User: The target is a histidine kinase from Thermoproteaceae, possibly a single domain of it: MVAPAGGLKAGDLVRRPPVTITPQATLLEAVDRLVEHNIGALVVVRPEEPDAALAVISERDVVKALNMRMALSSPVEAFMSPGVISVEASEPVSRAAELMWRYNIRHLVVTKGGRLYGVISIRDLLRPESLKSLCRSQ

The starting binder is a nanobody: EVQLVESGGGLVQPGGSLRLSCAASGFTVSIYWTSWVRQAPGKGLEWIGRITDDVDTRYNPSLQSLVTISRDNSKNTLYLQMNSLRAEDTATYYCARGGTPLNPMHYWGQGTTVTVSS

Backbone model:
């Protein structure tokens, strides 16, 4: 598949499957998964609906939970914010950048046909091909 | 302007029951996930459970047989029913409004103290 010049899409930035966690998983498990996978965010999914993102848990959310002195055994659903801000894989990278800026978020869920496809970060926008695409569309 | 005010705490004997109330203002309780947590003296926050906007409840497994969370939308109020209370249930009890992507702030009440003692 040939990527058109200046037409890089949000889905093109997805390099790996999203790392997921259940609402019943613990704060400690969320920490462990972030460290194990060397990533900044997890997607919360119910086991019966793995393609439907319920929330995003970022390192910032973990820091806030720890600051509140929540027990490490606390479930993810005790400190998550239900709901996601997402972009379709077919939308331009500039739309992803806009959403991250507008909502002051560092990670964005990518959907494909409404189904969970991946997660992209501000760091993904800094890759050379992403920067070229953003510059052309401006 | 978001406020949560807990009430109904007090002294109760072991084995007793107590219902706590949480009056919410500045938001509509039925459109948010809301929860109860508690803090025993010298301990961290312990999650009790939550109720979703569509009235789905889930509880801390260690407390599940002792507690029930409910909501009265017409009064914009949450409830925590506690039964078979033990000395270790002595704590300050808080209700909380969870965040959403558009309203990411979490809000807490001031708490109501429950003391379980002979």
């Amino acid at each position: 598949m040939v990527a058109p010049a200046g037409g890089l899409k949000a889905g093109d930035l997805v390099r790996r499957p999203p790392v997921t966690i259940t609402p019943q998983a613990t704060l400690l498990e969320a920490v462990d998964r972030l460290v194990e996978h060397n990533i900044g965010a997890l997607v919360v999914v119910r086991p019966e609906e793995p393609d439907a993102a319920l929330a995003v848990i970022s390192e910032r959310d973990v820091v806030k939970a720890l600051n509140m002195r929540m027990a490490l055994s606390s479930p993810v659903e005790a400190f998550m914010s239900p709901g996601v801000i997402s972009v379709e894989a077919s939308e331009p990278v500039s739309r992803a950048a806009e959403l991250m800026w507008r909502y002051n978020i560092r990670h964005l869920v990518v959907t494909k046909g409404g189904r969970l496809y991946g997660v992209i970060s501000i760091r993904d926008l800094l890759r050379p091909e992403s920067l070229k695409s953003l510059c052309r569309s401006q | 302007e978001v406020q949560l005010v807990e009430s109904g705490g007090g002294l109760v004997q072991p084995g007793g029951s107590l219902r706590l109330s949480c009056a919410a203002s500045g938001f509509t309780v039925s459109i948010y996930w809301t929860s109860w947590v508690r803090q025993a003296p010298g301990k961290g926050l312990e999650w009790i459970g939550r109720i979703t906007d569509d009235v789905d409840t889930r509880y801390n497994p260690s407390l599940q047989s002792l507690v029930t969370i409910s909501r009265d939308n017409s009064k914009n109020t949450l409830y925590l029913q506690m039964n078979s209370l033990r000395a270790e249930d002595t704590a300050t009890y808080y209700c909380a409004r969870g965040g959403t992507p558009l309203n990411p702030m979490h809000y807490w009440g001031q708490g109501t103290t429950v003391t379980v003692s002979s």

Where do they meet?

Model: Every structure and outcome here is computed rather than measured, so treat each as a plausible estimate. Numbering runs sequentially along each chain, without an antibody scheme.

The site combines helices and loops. In the binder's CDR2, Arg50 and Arg58 form salt bridges with target Glu77. Trp33 in CDR1 rests against target Leu54, Met80 and Pro82. In CDR3, Pro101 lies along target Pro82 through Ile85, and Leu102 meets target Tyr103. The framework also takes part, through Leu45, Trp47 and Trp108.

Each trial makes a mutation in the template, meaning the best design so far, and is compared with it.

User: What does G99A do in CDR3?

Model: G99A is predicted to be very harmful. Binder Gly99 only grazes target Ser81 and Pro82, yet with alanine the nanobody has no reliable placement. The loop may need glycine's backbone freedom, or lack room for a methyl group.

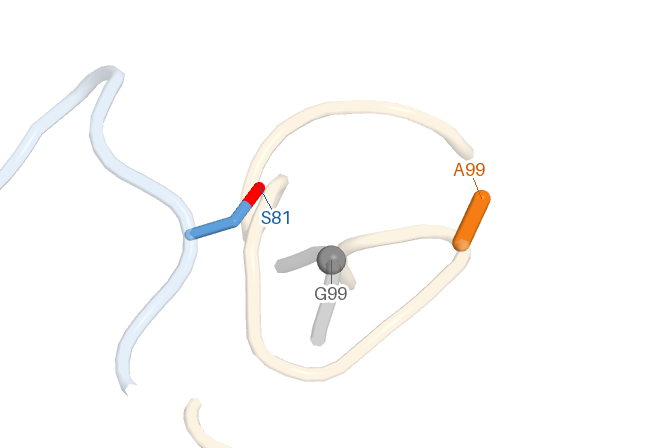
G99A laid onto the earlier design's pose near target Ser81, with the old side chain in gray, the new in orange and target residues in blue. Only one of the repeated predictions is pictured each time, with dashes for its possible hydrogen bonds; some don't hold up in repeat predictions, and the text doesn't count them.

User: And T100N, next door?

Model: T100N is far inferior by the score. Binder Thr100 lightly brushes target Ser81 and Pro82, and asparagine leaves the binding mode uncertain. Both are small and polar, so threonine's branched shape may be what supports this turn.

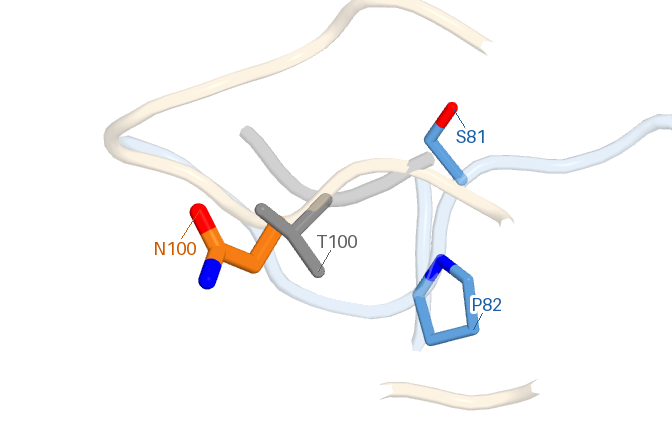
T100N beside target Ser81 and Pro82.

User: How does R58K fare in CDR2?

Model: With R58K, the nanobody is predicted to bind much more weakly. Binder Arg58 lies against target Gln24 and pairs with Glu77, whereas the lysine variant cannot be placed with confidence. Lysine keeps the positive charge, suggesting that arginine's reach or flat guanidinium group matters too.

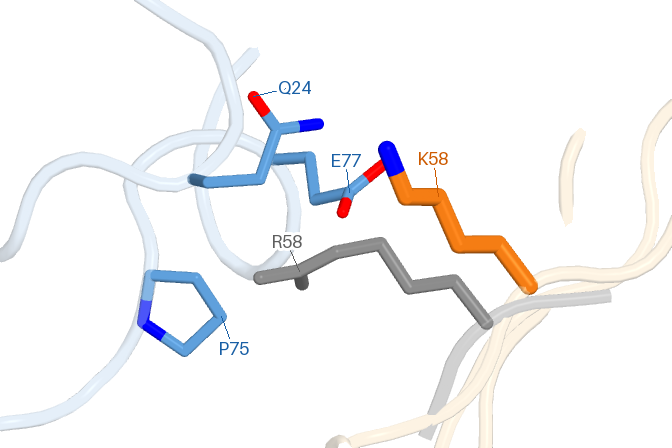
R58K with target Gln24, Pro75 and Glu77.

User: What about G99V?

Model: By the score, G99V is far inferior. Glycine's glancing contact with target Ser81 and Pro82 gives way to an uncertain pose. Like alanine, valine adds bulk and restricts the backbone, and either effect could be responsible.

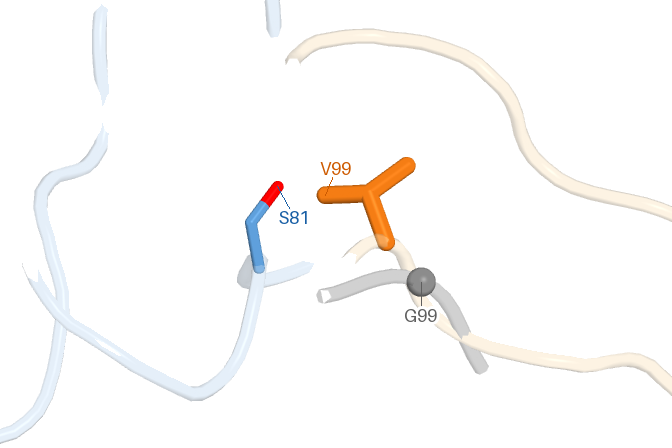
G99V near target Ser81.

User: What happens with T100W?

Model: Much weaker binding is predicted for T100W. Threonine just reaches target Ser81 and Pro82, and the large indole yields no dependable complex. Since the much smaller asparagine also fares poorly, losing threonine's shape seems a likelier common cause than bulk.

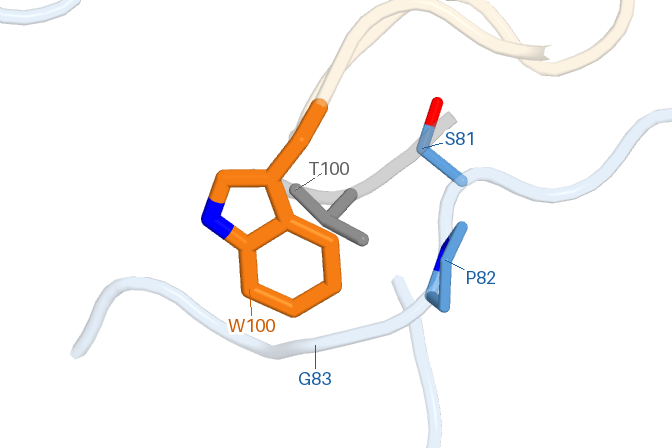
T100W alongside target Ser81, Pro82 and Gly83.

User: And R50N in CDR2?

Model: R50N is predicted to be strongly harmful. Binder Arg50 forms a salt bridge with Glu77 on a target helix. Asparagine is shorter and neutral, and the variant's position on the target is unresolved, plausibly because that charge pair is gone.

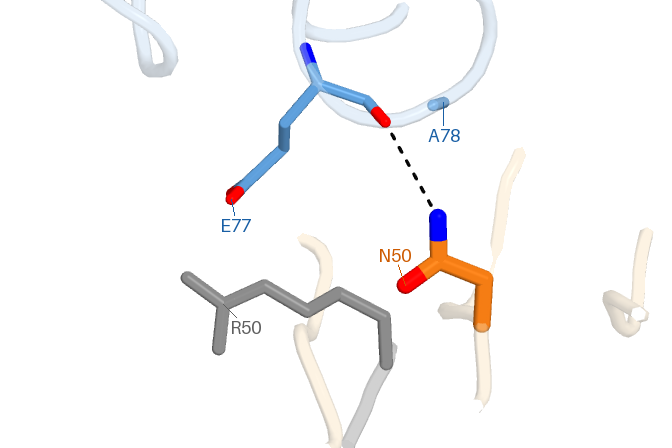
R50N with target Glu77 and Ala78.

User: What does R58Y do?

Model: R58Y makes the design far inferior by the score. Arginine's contacts with target Gln24 and Glu77 have no trustworthy counterpart in the variant. Tyrosine offers a flat surface but no positive charge, so flatness alone appears insufficient.

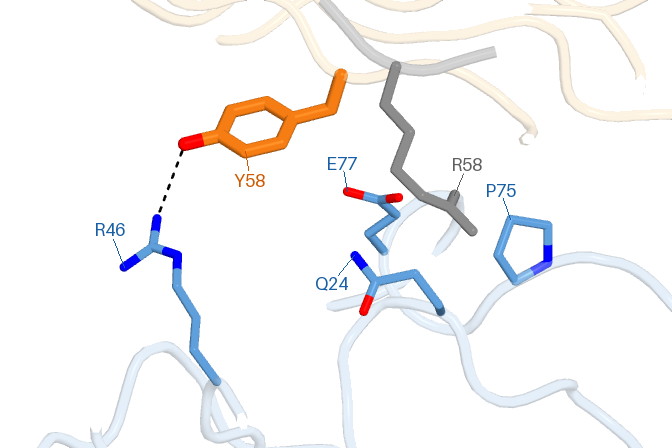
R58Y among target Gln24, Arg46, Pro75 and Glu77.

User: And R58V?

Model: The R58V variant is predicted to bind far more weakly. No clear binding mode emerges. A short hydrophobic valine cannot form arginine's salt bridge with target Glu77, and probably falls short of Gln24 as well.

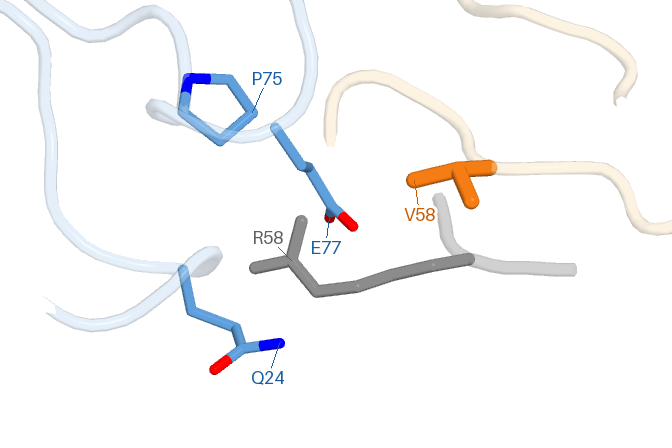
R58V near target Gln24, Pro75 and Glu77.

User: How about M105N in CDR3?

Model: M105N is predicted to be helpful, and it joins the template. Neither methionine nor asparagine keeps a consistent contact with the target, so contacts do not explain the gain. A smaller polar residue might suit the loop's own conformation.

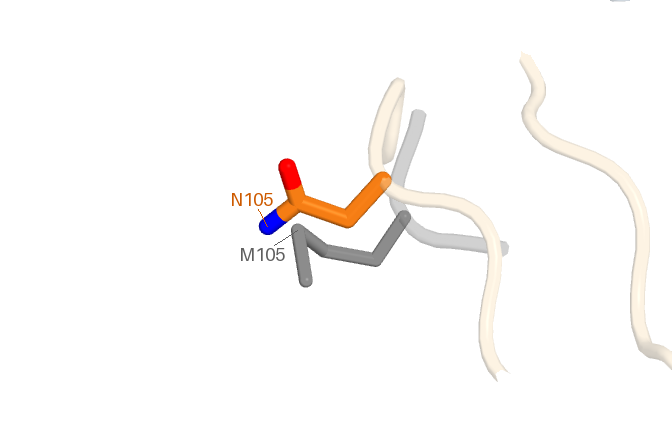
M105N, with no target residue close enough to draw.

User: What does L102Y do in the same loop?

Model: With L102Y, the nanobody is predicted to bind more tightly. Binder Leu102 touches target Tyr103, while Tyr102 keeps that contact and also reaches target Ile85. The longer aromatic side chain seems to span the space between a target helix and the neighbouring loop. The template now carries M105N and L102Y.

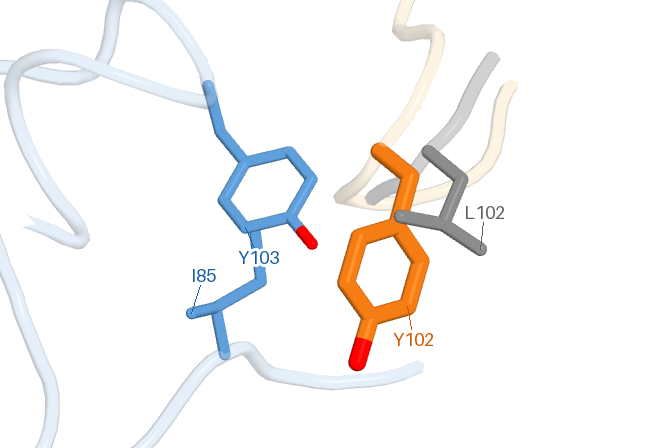
L102Y beside target Ile85 and Tyr103.

User: What about R58N on this template?

Model: R58N is predicted to be very harmful. Arginine still engages target Gln24 and Glu77, but asparagine gives no credible pose. Taken with lysine, tyrosine and valine, this suggests that the position needs arginine's charge, length and hydrogen-bonding geometry together.

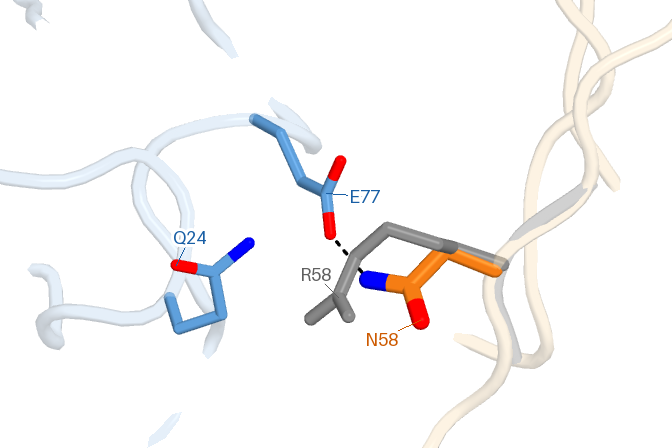
R58N with target Gln24 and Glu77.

User: And P101W in CDR3?

Model: P101W comes out far inferior by the score. In the template, binder Pro101 nestles against target Gly83, Val84 and Ile85; with tryptophan, the arrangement is uncertain. Proline's compact ring probably fits this target loop while stiffening CDR3, and a bulky indole may do neither.

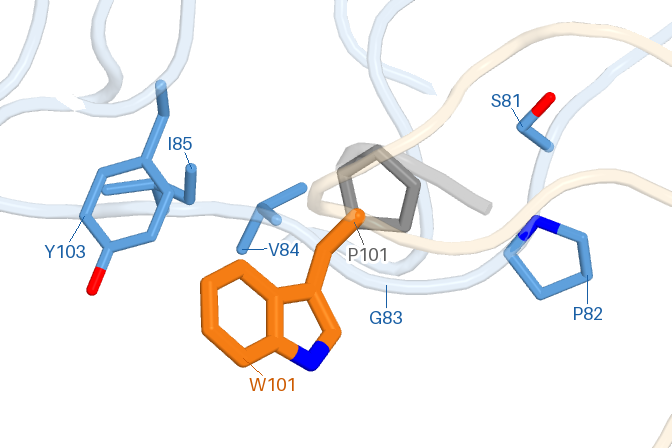
P101W with target Ser81 through Ile85 and Tyr103.

User: How does Y102F compare?

Model: Y102F is predicted to bind much more weakly, so Tyr102 stays. Phenylalanine touches the same target residues, Ile85 and Tyr103, leaving the drop unexplained by contacts. The only chemical difference is the hydroxyl, which may favor a partly exposed setting or help hold the loop.

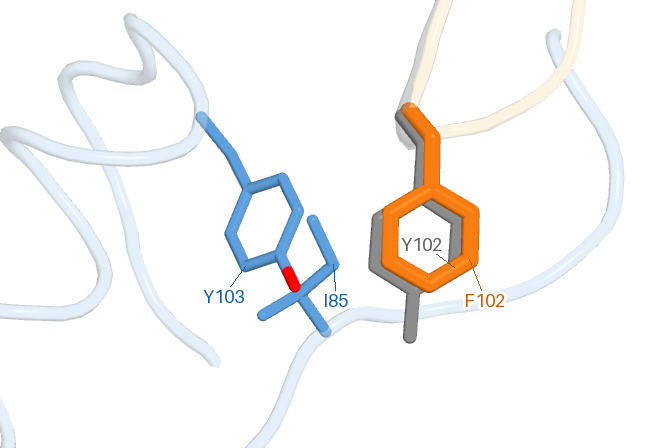
Y102F next to target Ile85 and Tyr103.

User: What happens with G98H in CDR3?

Model: G98H is superior by the score and enters the template. Binder Gly98 has no lasting contact with the target, whereas His98 sits against target Ala78 and hydrogen-bonds to the backbone of Met80. Binder Trp33 loses its contact with target Leu54, but the new interactions apparently outweigh that. An imidazole ring may suit this spot because it supplies both a packing surface and a polar partner for exposed backbone.

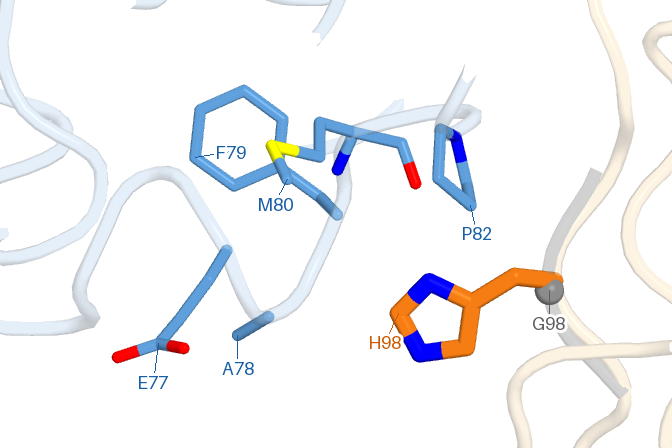
G98H with target Glu77, Ala78, Phe79, Met80 and Pro82.

User: And T34M in CDR1?

Model: T34M is predicted to be harmless, ranking about level with the template, which keeps Thr34. Neither residue engages the target consistently, which fits the lack of change.

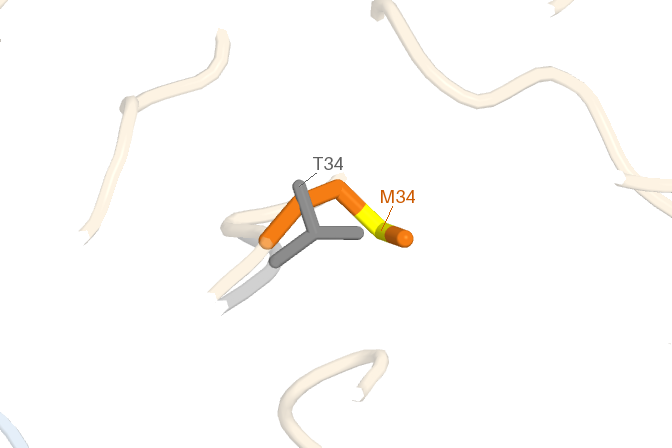
T34M, with no target residue near enough to show.

User: Which design ranks highest overall?

Model: The one carrying G98H, L102Y and M105N. It is far superior to the start by the score, and its interface is predicted with confidence.

Its sequence is: EVQLVESGGGLVQPGGSLRLSCAASGFTVSIYWTSWVRQAPGKGLEWIGRITDDVDTRYNPSLQSLVTISRDNSKNTLYLQMNSLRAEDTATYYCARHGTPYNPNHYWGQGTTVTVSS

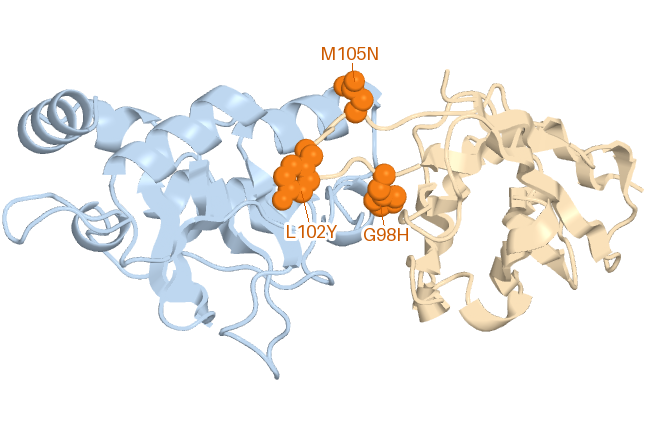
The whole final complex, with the target in pale blue, the binder in pale orange and the side chains that differ from the start as orange spheres.

User: What does this target want from a binder?

Model: The predictions favor arginines at binder positions 50 and 58, both paired with target Glu77. In CDR3, they favor histidine at 98 to meet target Ala78 and the Met80 backbone, a compact proline at 101 against target Gly83 through Ile85, and tyrosine at 102 across target Ile85 and Tyr103. Binder Gly99, Thr100 and Asn105 are preferred despite little or no contact, perhaps for loop shape.

Other binder residues complete the modelled interface, though no trial tests them. Trp33 covers target Met80 and Pro82, Trp47 lies on target Pro75, Glu77 and Ala78, and Trp108 meets target Met68. Binder Leu45 rests against target Met68 and Met70 and pairs backbone to backbone with Arg69 and Ala71, while binder His106 touches target Phe79 and hydrogen-bonds to its backbone.

The predictions argue against replacing either arginine, adding a side chain at 99, putting asparagine or tryptophan at 100, or placing a bulky ring at 101. They also disfavor two swaps that look conservative: lysine for binder Arg58 and phenylalanine for binder Tyr102.